Designing an antibody Fv against an Acinetobacter YodC family protein

The target is a YodC family protein from Acinetobacter: MSDFEEGDVVYLKSGGPKMTITEIRDARNSCCEWFDQHDELKRGSFKNSTLTKINPRMSNGPNSGSSLNSGGMPTFNL

The starting Fv, numbered sequentially along its heavy (H:) and light (L:) chains, is: VH: QVQLVQSGAEVKKPGASVKVSCKASGYTFTTYNIHWVRQAPGQGLEWMGYIYPARGEAKYNEKFKGKATMTSDTSASTAYMELSSLRSDDTAVYYCARFAHGEDDEEYWGQGTTVTVSS VL: DIVMTQSPSTLSASVGDRVTITCKASQSIDNFLAWYQQKPGKAPKLLISDATNLASGVPSRFSGSGSGTEFTLTISSLQPDDFATYFCQQDFGRPYTFGQGTKLEIK

In silico complex, binder last:
């Protein structure tokens, strides 16, 4: 099962730069391209189960949690 | 027991069309692309394109756009390639294949379909 | 298109020889390279995927090496069953081009 198609903007579920799917190889694998920190185009093969259309930075909460950390103890955390 | 079984040999005249079939069994047909590769007599291998059955989408080698049309029938677990406006240089063996990707994957090829175009 | 160039085009060798076939890509293809064996009248058979990964059921005398633009298929001790034509293929980007082939003949 794959909801991905060529042209989709995706991320690794663990984070990292946004990537574009350039090839659906099969139900389990896709090729992606992205720009690295030096604006150089990179390409790689990825398992579809590691990809998400949802930007992980938005999943981690856009609030200023760094500014809300309550008290010098521990609740931070998180 | 994955198998890809292709339709039989064809002899055609220039200008005709031919539709080669590739029937898949032993796996869920929509989970893999089916690739088409040709080999002219005494020549090397040429990648022609693939069909992605889950979406009915084909991607072509630019060389074969307008010549080949790749389709599939998921209810019959069958991929098709139609060649139009046949010329003598379309004479070749045409293979379908399910390419392997990733470490736990295996590759399977059809037996080939010989298409002969002669006047 | 990424051009795959094999050398030599024809190679004569004897049983027991160590043979090497080279494939060069016109641009870097990382490790997106496969090696195939083909005998007359048969479909190609996958030998090596991802430049170095031996396919299931392929004898260990076959090995692949290289990355980037230059790749090598090695047969460490040639057997009678190994006389065939060998192709490399890149799957880095469409169209997935093959090398022109190397025919391995008995000396």
């Amino acid at each position: 099962m794959s909801d991905f198609e060529e042209g989709d903007v995706v991320y690794l579920k663990s984070g990292g730069p946004k990537m574009t799917i350039t090839e659906i190889r099969d139900a389990r694998n896709s090729c992606c391209e992205w720009f690295d920190q030096h604006d150089e185009l990179k390409r790689g093969s990825f398992k579809n189960s590691t990809l998400t259309k949802i930007n992980p930075r938005m999943s981690n909460g856009p609030n200023s949690g760094s500014s809300l950390n309550s008290g010098g103890m521990p609740t931070f955390n998180l | 027991q994955v198998q890809l079984v292709q339709s039989g040999a064809e002899v055609k005249k220039p200008g005709a069309s031919v539709k080669v079939s590739c029937k898949a069994s032993g796996y869920t047909f929509t989970t893999y692309n089916i690739h088409w590769v040709r080999q002219a007599p005494g020549q090397g291998l040429e990648w022609m394109g693939y069909i992605y059955p889950a979406r009915g989408e084909a991607k072509y080698n630019e060389k074969f756009k307008g010549k080949a049309t790749m389709t599939s029938d998921t209810s019959a677990s069958t991929a098709y390639m139609e060649l139009s406006s046949l010329r003598s240089d379309d004479t070749a063996v045409y293979y379908c294949a399910r390419f392997a990707h990733g470490e736990d994957d295996e590759e399977y090829w059809g037996q080939g379909t010989t298409v002969t175009v002669s006047s | 298109d990424i051009v795959m160039t094999q050398s030599p085009s024809t190679l004569s060798a004897s049983v027991g020889d160590r043979v090497t076939i080279t494939c060069k890509a016109s641009q870097s293809i990382d490790n997106f390279l496969a090696w195939y064996q083909q005998k007359p009248g048969k479909a190609p058979k996958l030998l090596i995927s991802d430049a170095t990964n031996l396919a299931s059921g392929v004898p260990s005398r076959f090995s692949g090496s290289g990355s980037g633009t230059e790749f090598t298929l090695t047969i460490s001790s040639l057997q009678p069953d190994d006389f065939a034509t060998y192709f490399c293929q890149q799957d880095f980007g469409r169209p997935y081009t093959f090398g022109q082939g190397t025919k391995l003949e008995i000396k």

All structures and binding effects here come from computed models of the complex, not from measurements.

The first candidate is H:A54L+L:D91N, and calculations indicate that it favors complex formation. The starting Fv has no reliable placement on the target. Now the backbone of L:N91 hydrogen-bonds to target R25, while H:L54 grazes target S2. Neither substitution can be credited alone, and the pair becomes the working design.

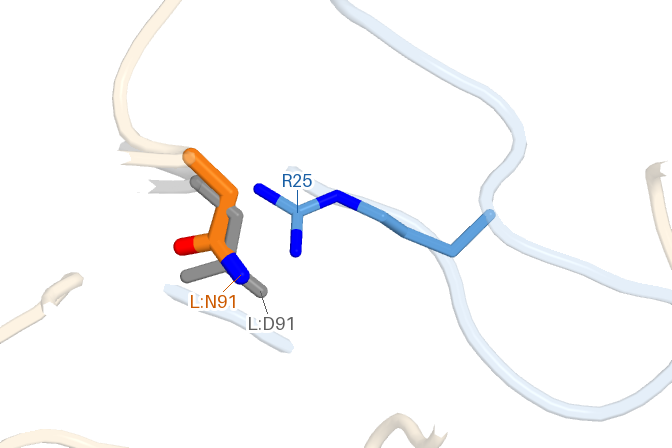
L:D91N beside target R25, with the old side chain gray, the new one orange and the target blue. Here and below, any dashes link polar atoms that lie close in one sampled model; the discussion ignores those that don't recur across predictions.

H:T31D+H:H101F+H:G102D+H:D105E is predicted to enhance affinity. In CDR-H3, H:D102 forms salt bridges with target R28 and K47 where glycine made no lasting contact, a plausible source of the gain. H:F101 still rests against target R25 but gives up histidine's hydrogen bonds. H:E105 trades a salt bridge with target R28 for packing there and a hydrogen bond to target N29, and H:D31 holds target A27 as threonine did. All four are carried forward.

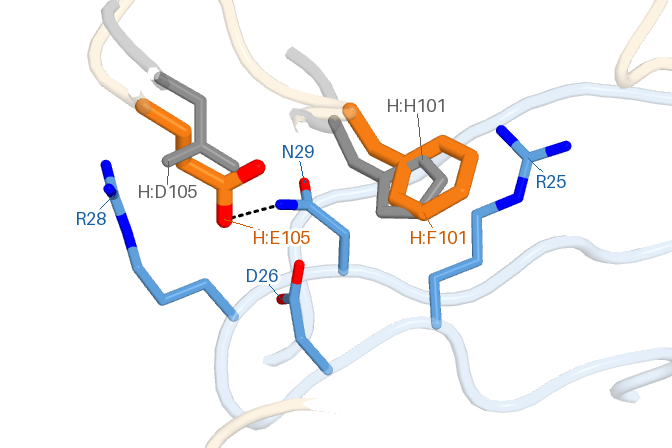
H:H101F and H:D105E with target R25, D26, R28 and N29.

With H:N33W+H:Y50E in place, the Fv is expected to bind far more loosely. H:Y50 packed against and hydrogen-bonded to target E23, whereas glutamate confronts it with a like charge, which probably repels it. H:W33 also loses asparagine's hydrogen bond to the backbone of target R25. The pair is dropped.

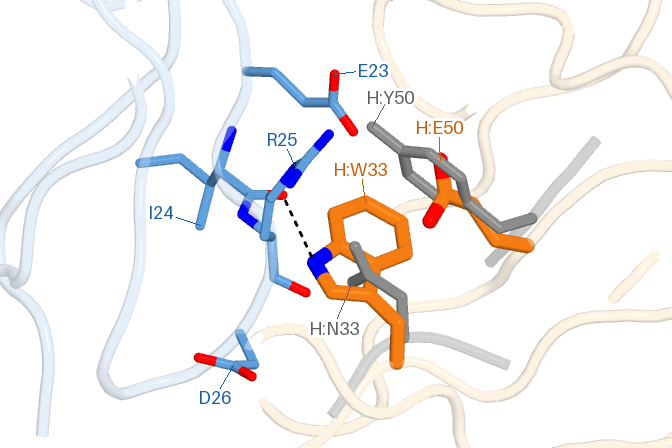
H:N33W+H:Y50E with target E23, I24, R25 and D26.

Due to L:N91Q, the modelled interaction is severely undermined. The side chain grows by only a methylene group, and the backbone hydrogen bond to target R25 survives, so the contacts do not explain the loss. L:N91 stays.

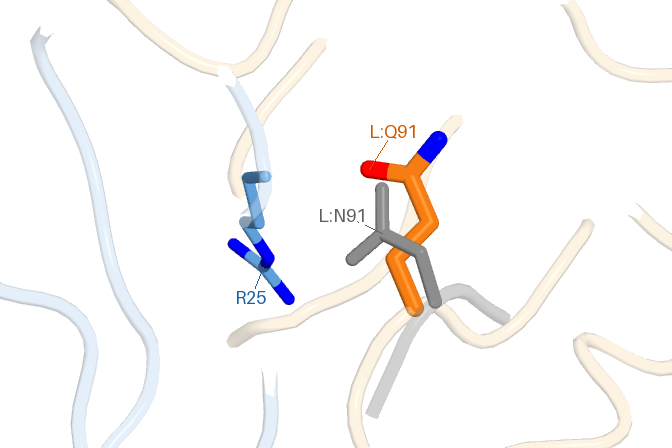
L:N91Q beside target R25.

Calculations indicate that H:N33E+H:Y52F+H:F101M+H:E105F strongly disfavors complex formation. The replaced residues contacted the target's I24 to N29 stretch, including backbone bonded by H:N33. The candidate cannot be placed reliably, so the damage cannot be traced, and it is discarded.

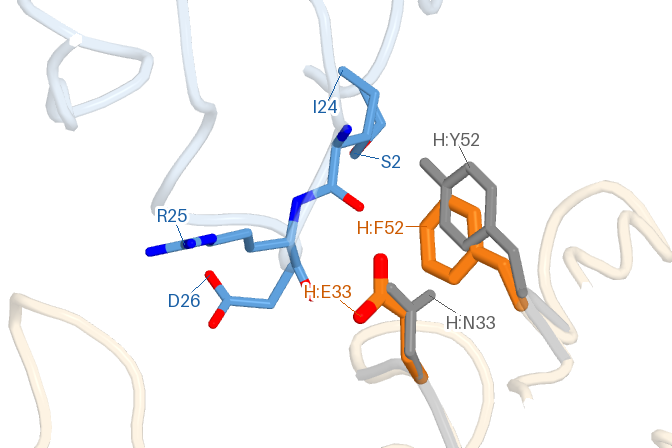
H:N33E and H:Y52F laid onto the earlier design's pose, with target S2, I24, R25 and D26.

H:R55Y+H:F101Y is classed as affinity-reducing in the predictions. H:Y55 keeps a hydrogen bond to the backbone of target S2 but loses arginine's salt bridge and packing with target E5, and L:R94 no longer packs against target E23. H:Y101 meets target R25 much as phenylalanine did, making the lost charge pair the likelier cause. Neither is kept.

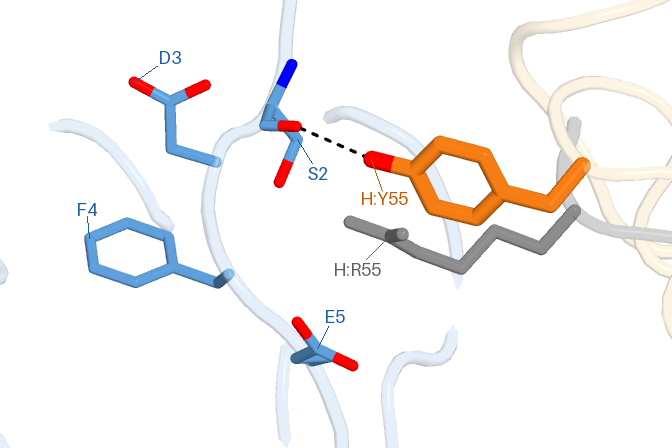
H:R55Y with target S2, D3, F4 and E5.

Once H:E105K+L:G93Q is introduced, the Fv is predicted to bind about as before. H:K105 lets go of target R28 and N29, but also removes a negative charge from beside target D26, so the effects may cancel. H:D102 now lies near that aspartate and loses its salt bridge to target K47. L:Q93, like glycine, only brushes target R43. The working design is unchanged.

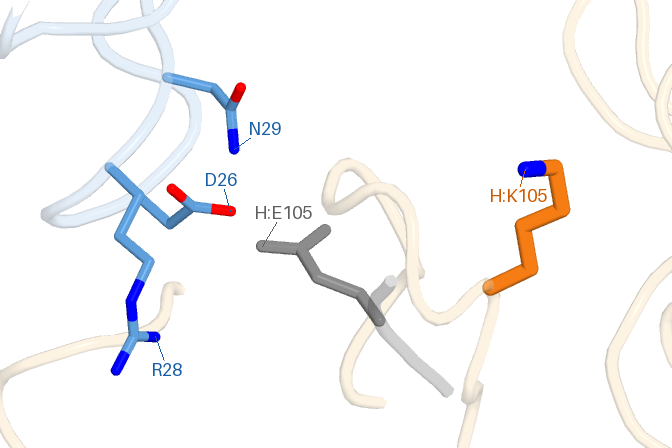
H:E105K with target D26, R28 and N29.

H:Y32K+H:D102Y weakens the computed interaction. H:K32 adds a salt bridge to target D26, but H:Y102 exchanges those with target R28 and K47 for packing against target R25, N29 and S45. H:D31 and L:F32 lose packing too. The gains, including new light-chain hydrogen bonds to target R25, apparently fail to cover these losses, and the pair is set aside.

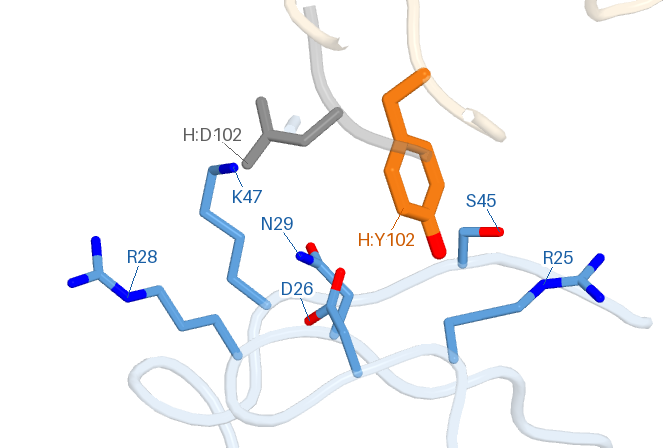
H:D102Y with target R25, R28, N29, S45 and K47.

By calculation, H:D104G+L:Y96R strongly disfavors the complex. H:D104 formed a salt bridge with target R28, and L:Y96 packed against and hydrogen-bonded to target E23. Arginine might seem a natural partner for that glutamate, yet no dependable binding arrangement emerges. Either substitution could be responsible, and both are dropped.

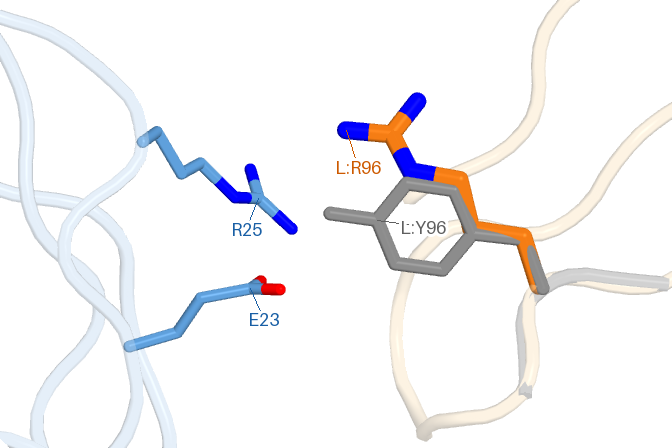
L:Y96R with target E23 and R25.

H:Y52Q comes out as affinity-enhancing in the model. Tyrosine lay against target I24, which glutamine hardly reaches, while H:D102 gains packing and a hydrogen bond with target N29. Removing the ring may let CDR-H3 settle more favorably. H:Q52 joins the working design.

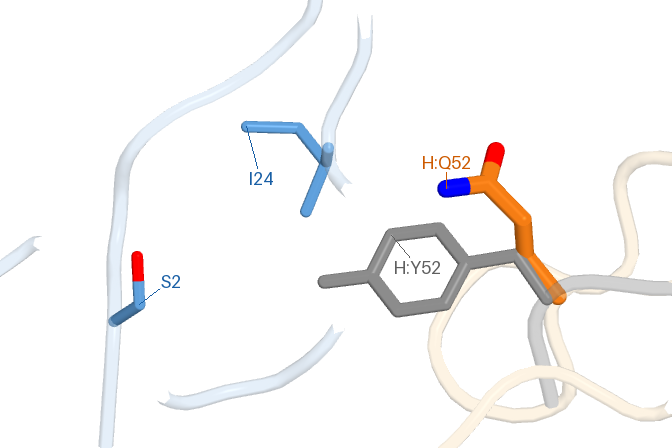
H:Y52Q with target S2 and I24.

Carrying H:D31Y+H:R55Y+L:F32Q+L:F92H, the Fv is expected to bind more loosely. H:Y31 preserves the contacts with target A27, but H:Y55 again forfeits the salt bridge to target E5. L:Q32 loses the ring's packing against target G44 and S45, and L:H92 loses a backbone hydrogen bond to target R43. Any of these could contribute, and the candidate is not kept.

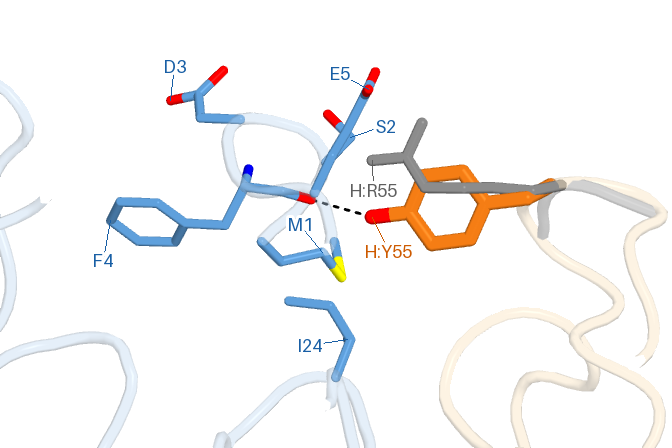
H:R55Y with target M1 through E5 and I24.

Owing to H:F101R+L:F32W, the predicted interaction is greatly weakened. H:F101 covered target R25 and N29, and L:F32 covered target G44 and S45. Arginine may be repelled by target R25, or tryptophan may be too bulky, but there is no trustworthy structure to decide. Both phenylalanines stay.

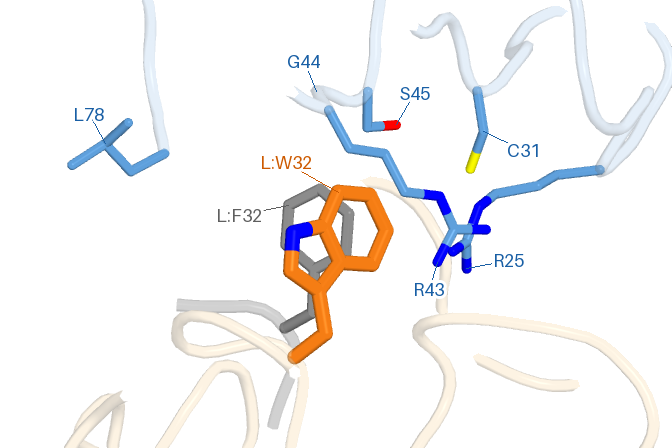
L:F32W with target R25, C31, R43, G44 and S45.

Calculations show H:E103N+L:F32L working strongly against complex formation. H:E103 only skimmed target K47, so asparagine gives up little directly. Leucine loses the packing against target G44 and S45, and H:D102 and H:E105 each lose some contact with target N29. A flat ring probably suits the exposed strand surface at a glycine better than a branched side chain does. The pair is discarded.

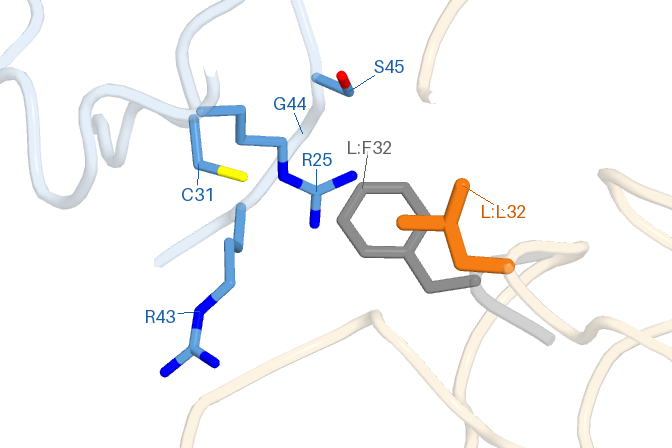
L:F32L with target R25, C31, R43, G44 and S45.

H:K59H is predicted to be affinity-neutral. Lysine's salt bridge to target E6 gives way to a glancing contact, suggesting that this charge pair contributes little. The working design retains H:K59.

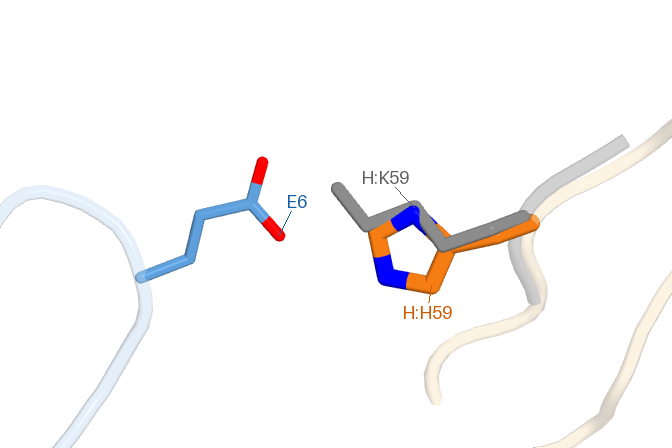
H:K59H beside target E6.

With H:L54Y+H:F101Q+H:E105N+L:F32Q, the modelled Fv binds far more loosely. H:Q101 shifts from target R25 and N29 to D26, H:N105 abandons target R28 and N29, and L:Q32 no longer covers target G44 and S45. New contacts from H:Y54 to target M1 and from H:Q52 to the backbone of target I24 seem too little to compensate. None is carried forward.

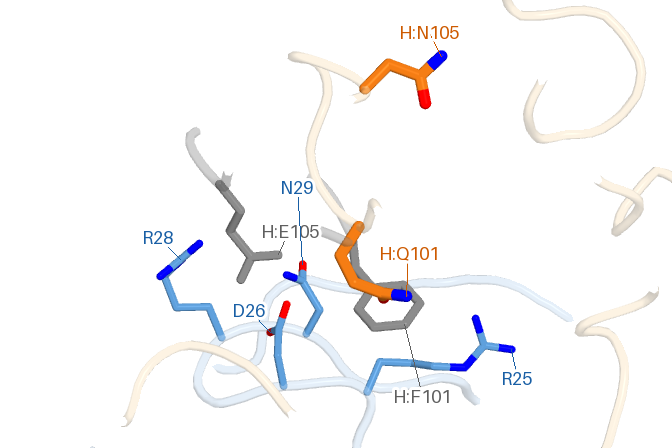
H:F101Q and H:E105N with target R25, D26, R28 and N29.

L:G93Q on its own leaves the computed interaction essentially undisturbed. Both glycine and glutamine make only marginal contact with target R43, which probably explains the tolerance. Glycine stays.

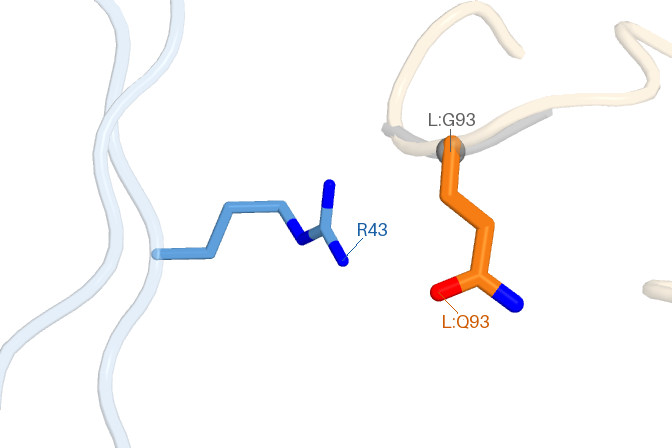
L:G93Q beside target R43.

Calculations indicate that H:Y32M+H:Y50K+H:D104G+H:E105R strongly disfavors binding, and no reliable complex is found. The tyrosines lay against target D26 and E23, while H:D104 paired with target R28 and K47, and H:E105 with target R28. Stripping acids from beside this basic patch is a plausible cause, though not an isolated one. The candidate is dropped.

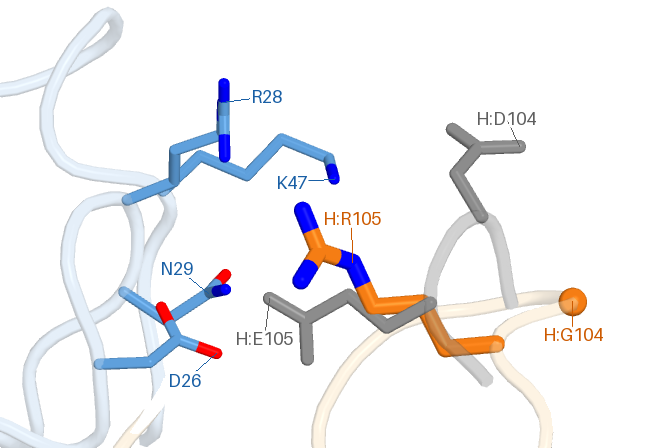
H:E105R and H:D104G with target D26, R28, N29 and K47.

The best design overall carries H:T31D+H:Y52Q+H:A54L+H:H101F+H:G102D+H:D105E+L:D91N. It is predicted to bind far better than the start, with moderate confidence in the modelled interface.

Its sequence is: VH: QVQLVQSGAEVKKPGASVKVSCKASGYTFTDYNIHWVRQAPGQGLEWMGYIQPLRGEAKYNEKFKGKATMTSDTSASTAYMELSSLRSDDTAVYYCARFAFDEDEEEYWGQGTTVTVSS VL: DIVMTQSPSTLSASVGDRVTITCKASQSIDNFLAWYQQKPGKAPKLLISDATNLASGVPSRFSGSGSGTEFTLTISSLQPDDFATYFCQQNFGRPYTFGQGTKLEIK

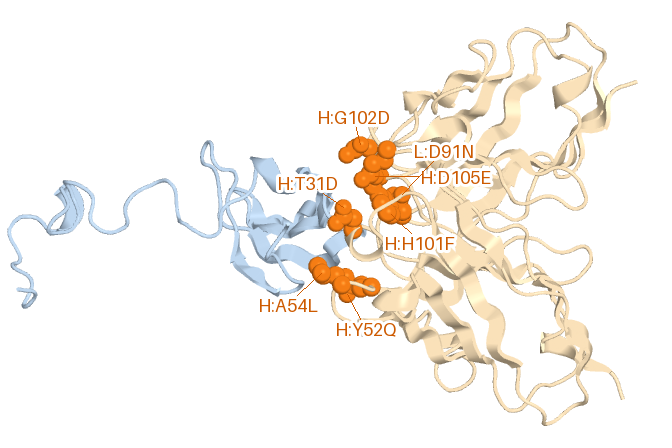
The final complex, with the target pale blue, the binder pale orange and side chains that differ from the start as orange spheres.

The predictions favor a binder that matches the target's charged patches. Acidic H:D102 and H:D104 face the basic patch at target R28 and K47, while basic H:R55 pairs with target E5 and L:R94 with target E6 and E23. Aromatic rings supply much of the packing: H:Y50 and L:Y96 at target E23, where they also hydrogen-bond, H:Y32 at target D26, H:F101 at target R25 and N29, L:F32 at target G44 and S45, and L:F92 at target R43. H:N33 and H:D31 hydrogen-bond to the target's backbone. Single substitutions support glutamine over tyrosine at H:52 and, strongly, asparagine over glutamine at L:91.

H:59 and L:93 tolerate the substitutions tried, and H:105 accepts lysine in one candidate. Although the evidence comes from combined substitutions, the predictions argue against placing an acid beside target E23, removing the charge at H:55, H:102 or H:104, or replacing H:N33, H:F101 or L:F32.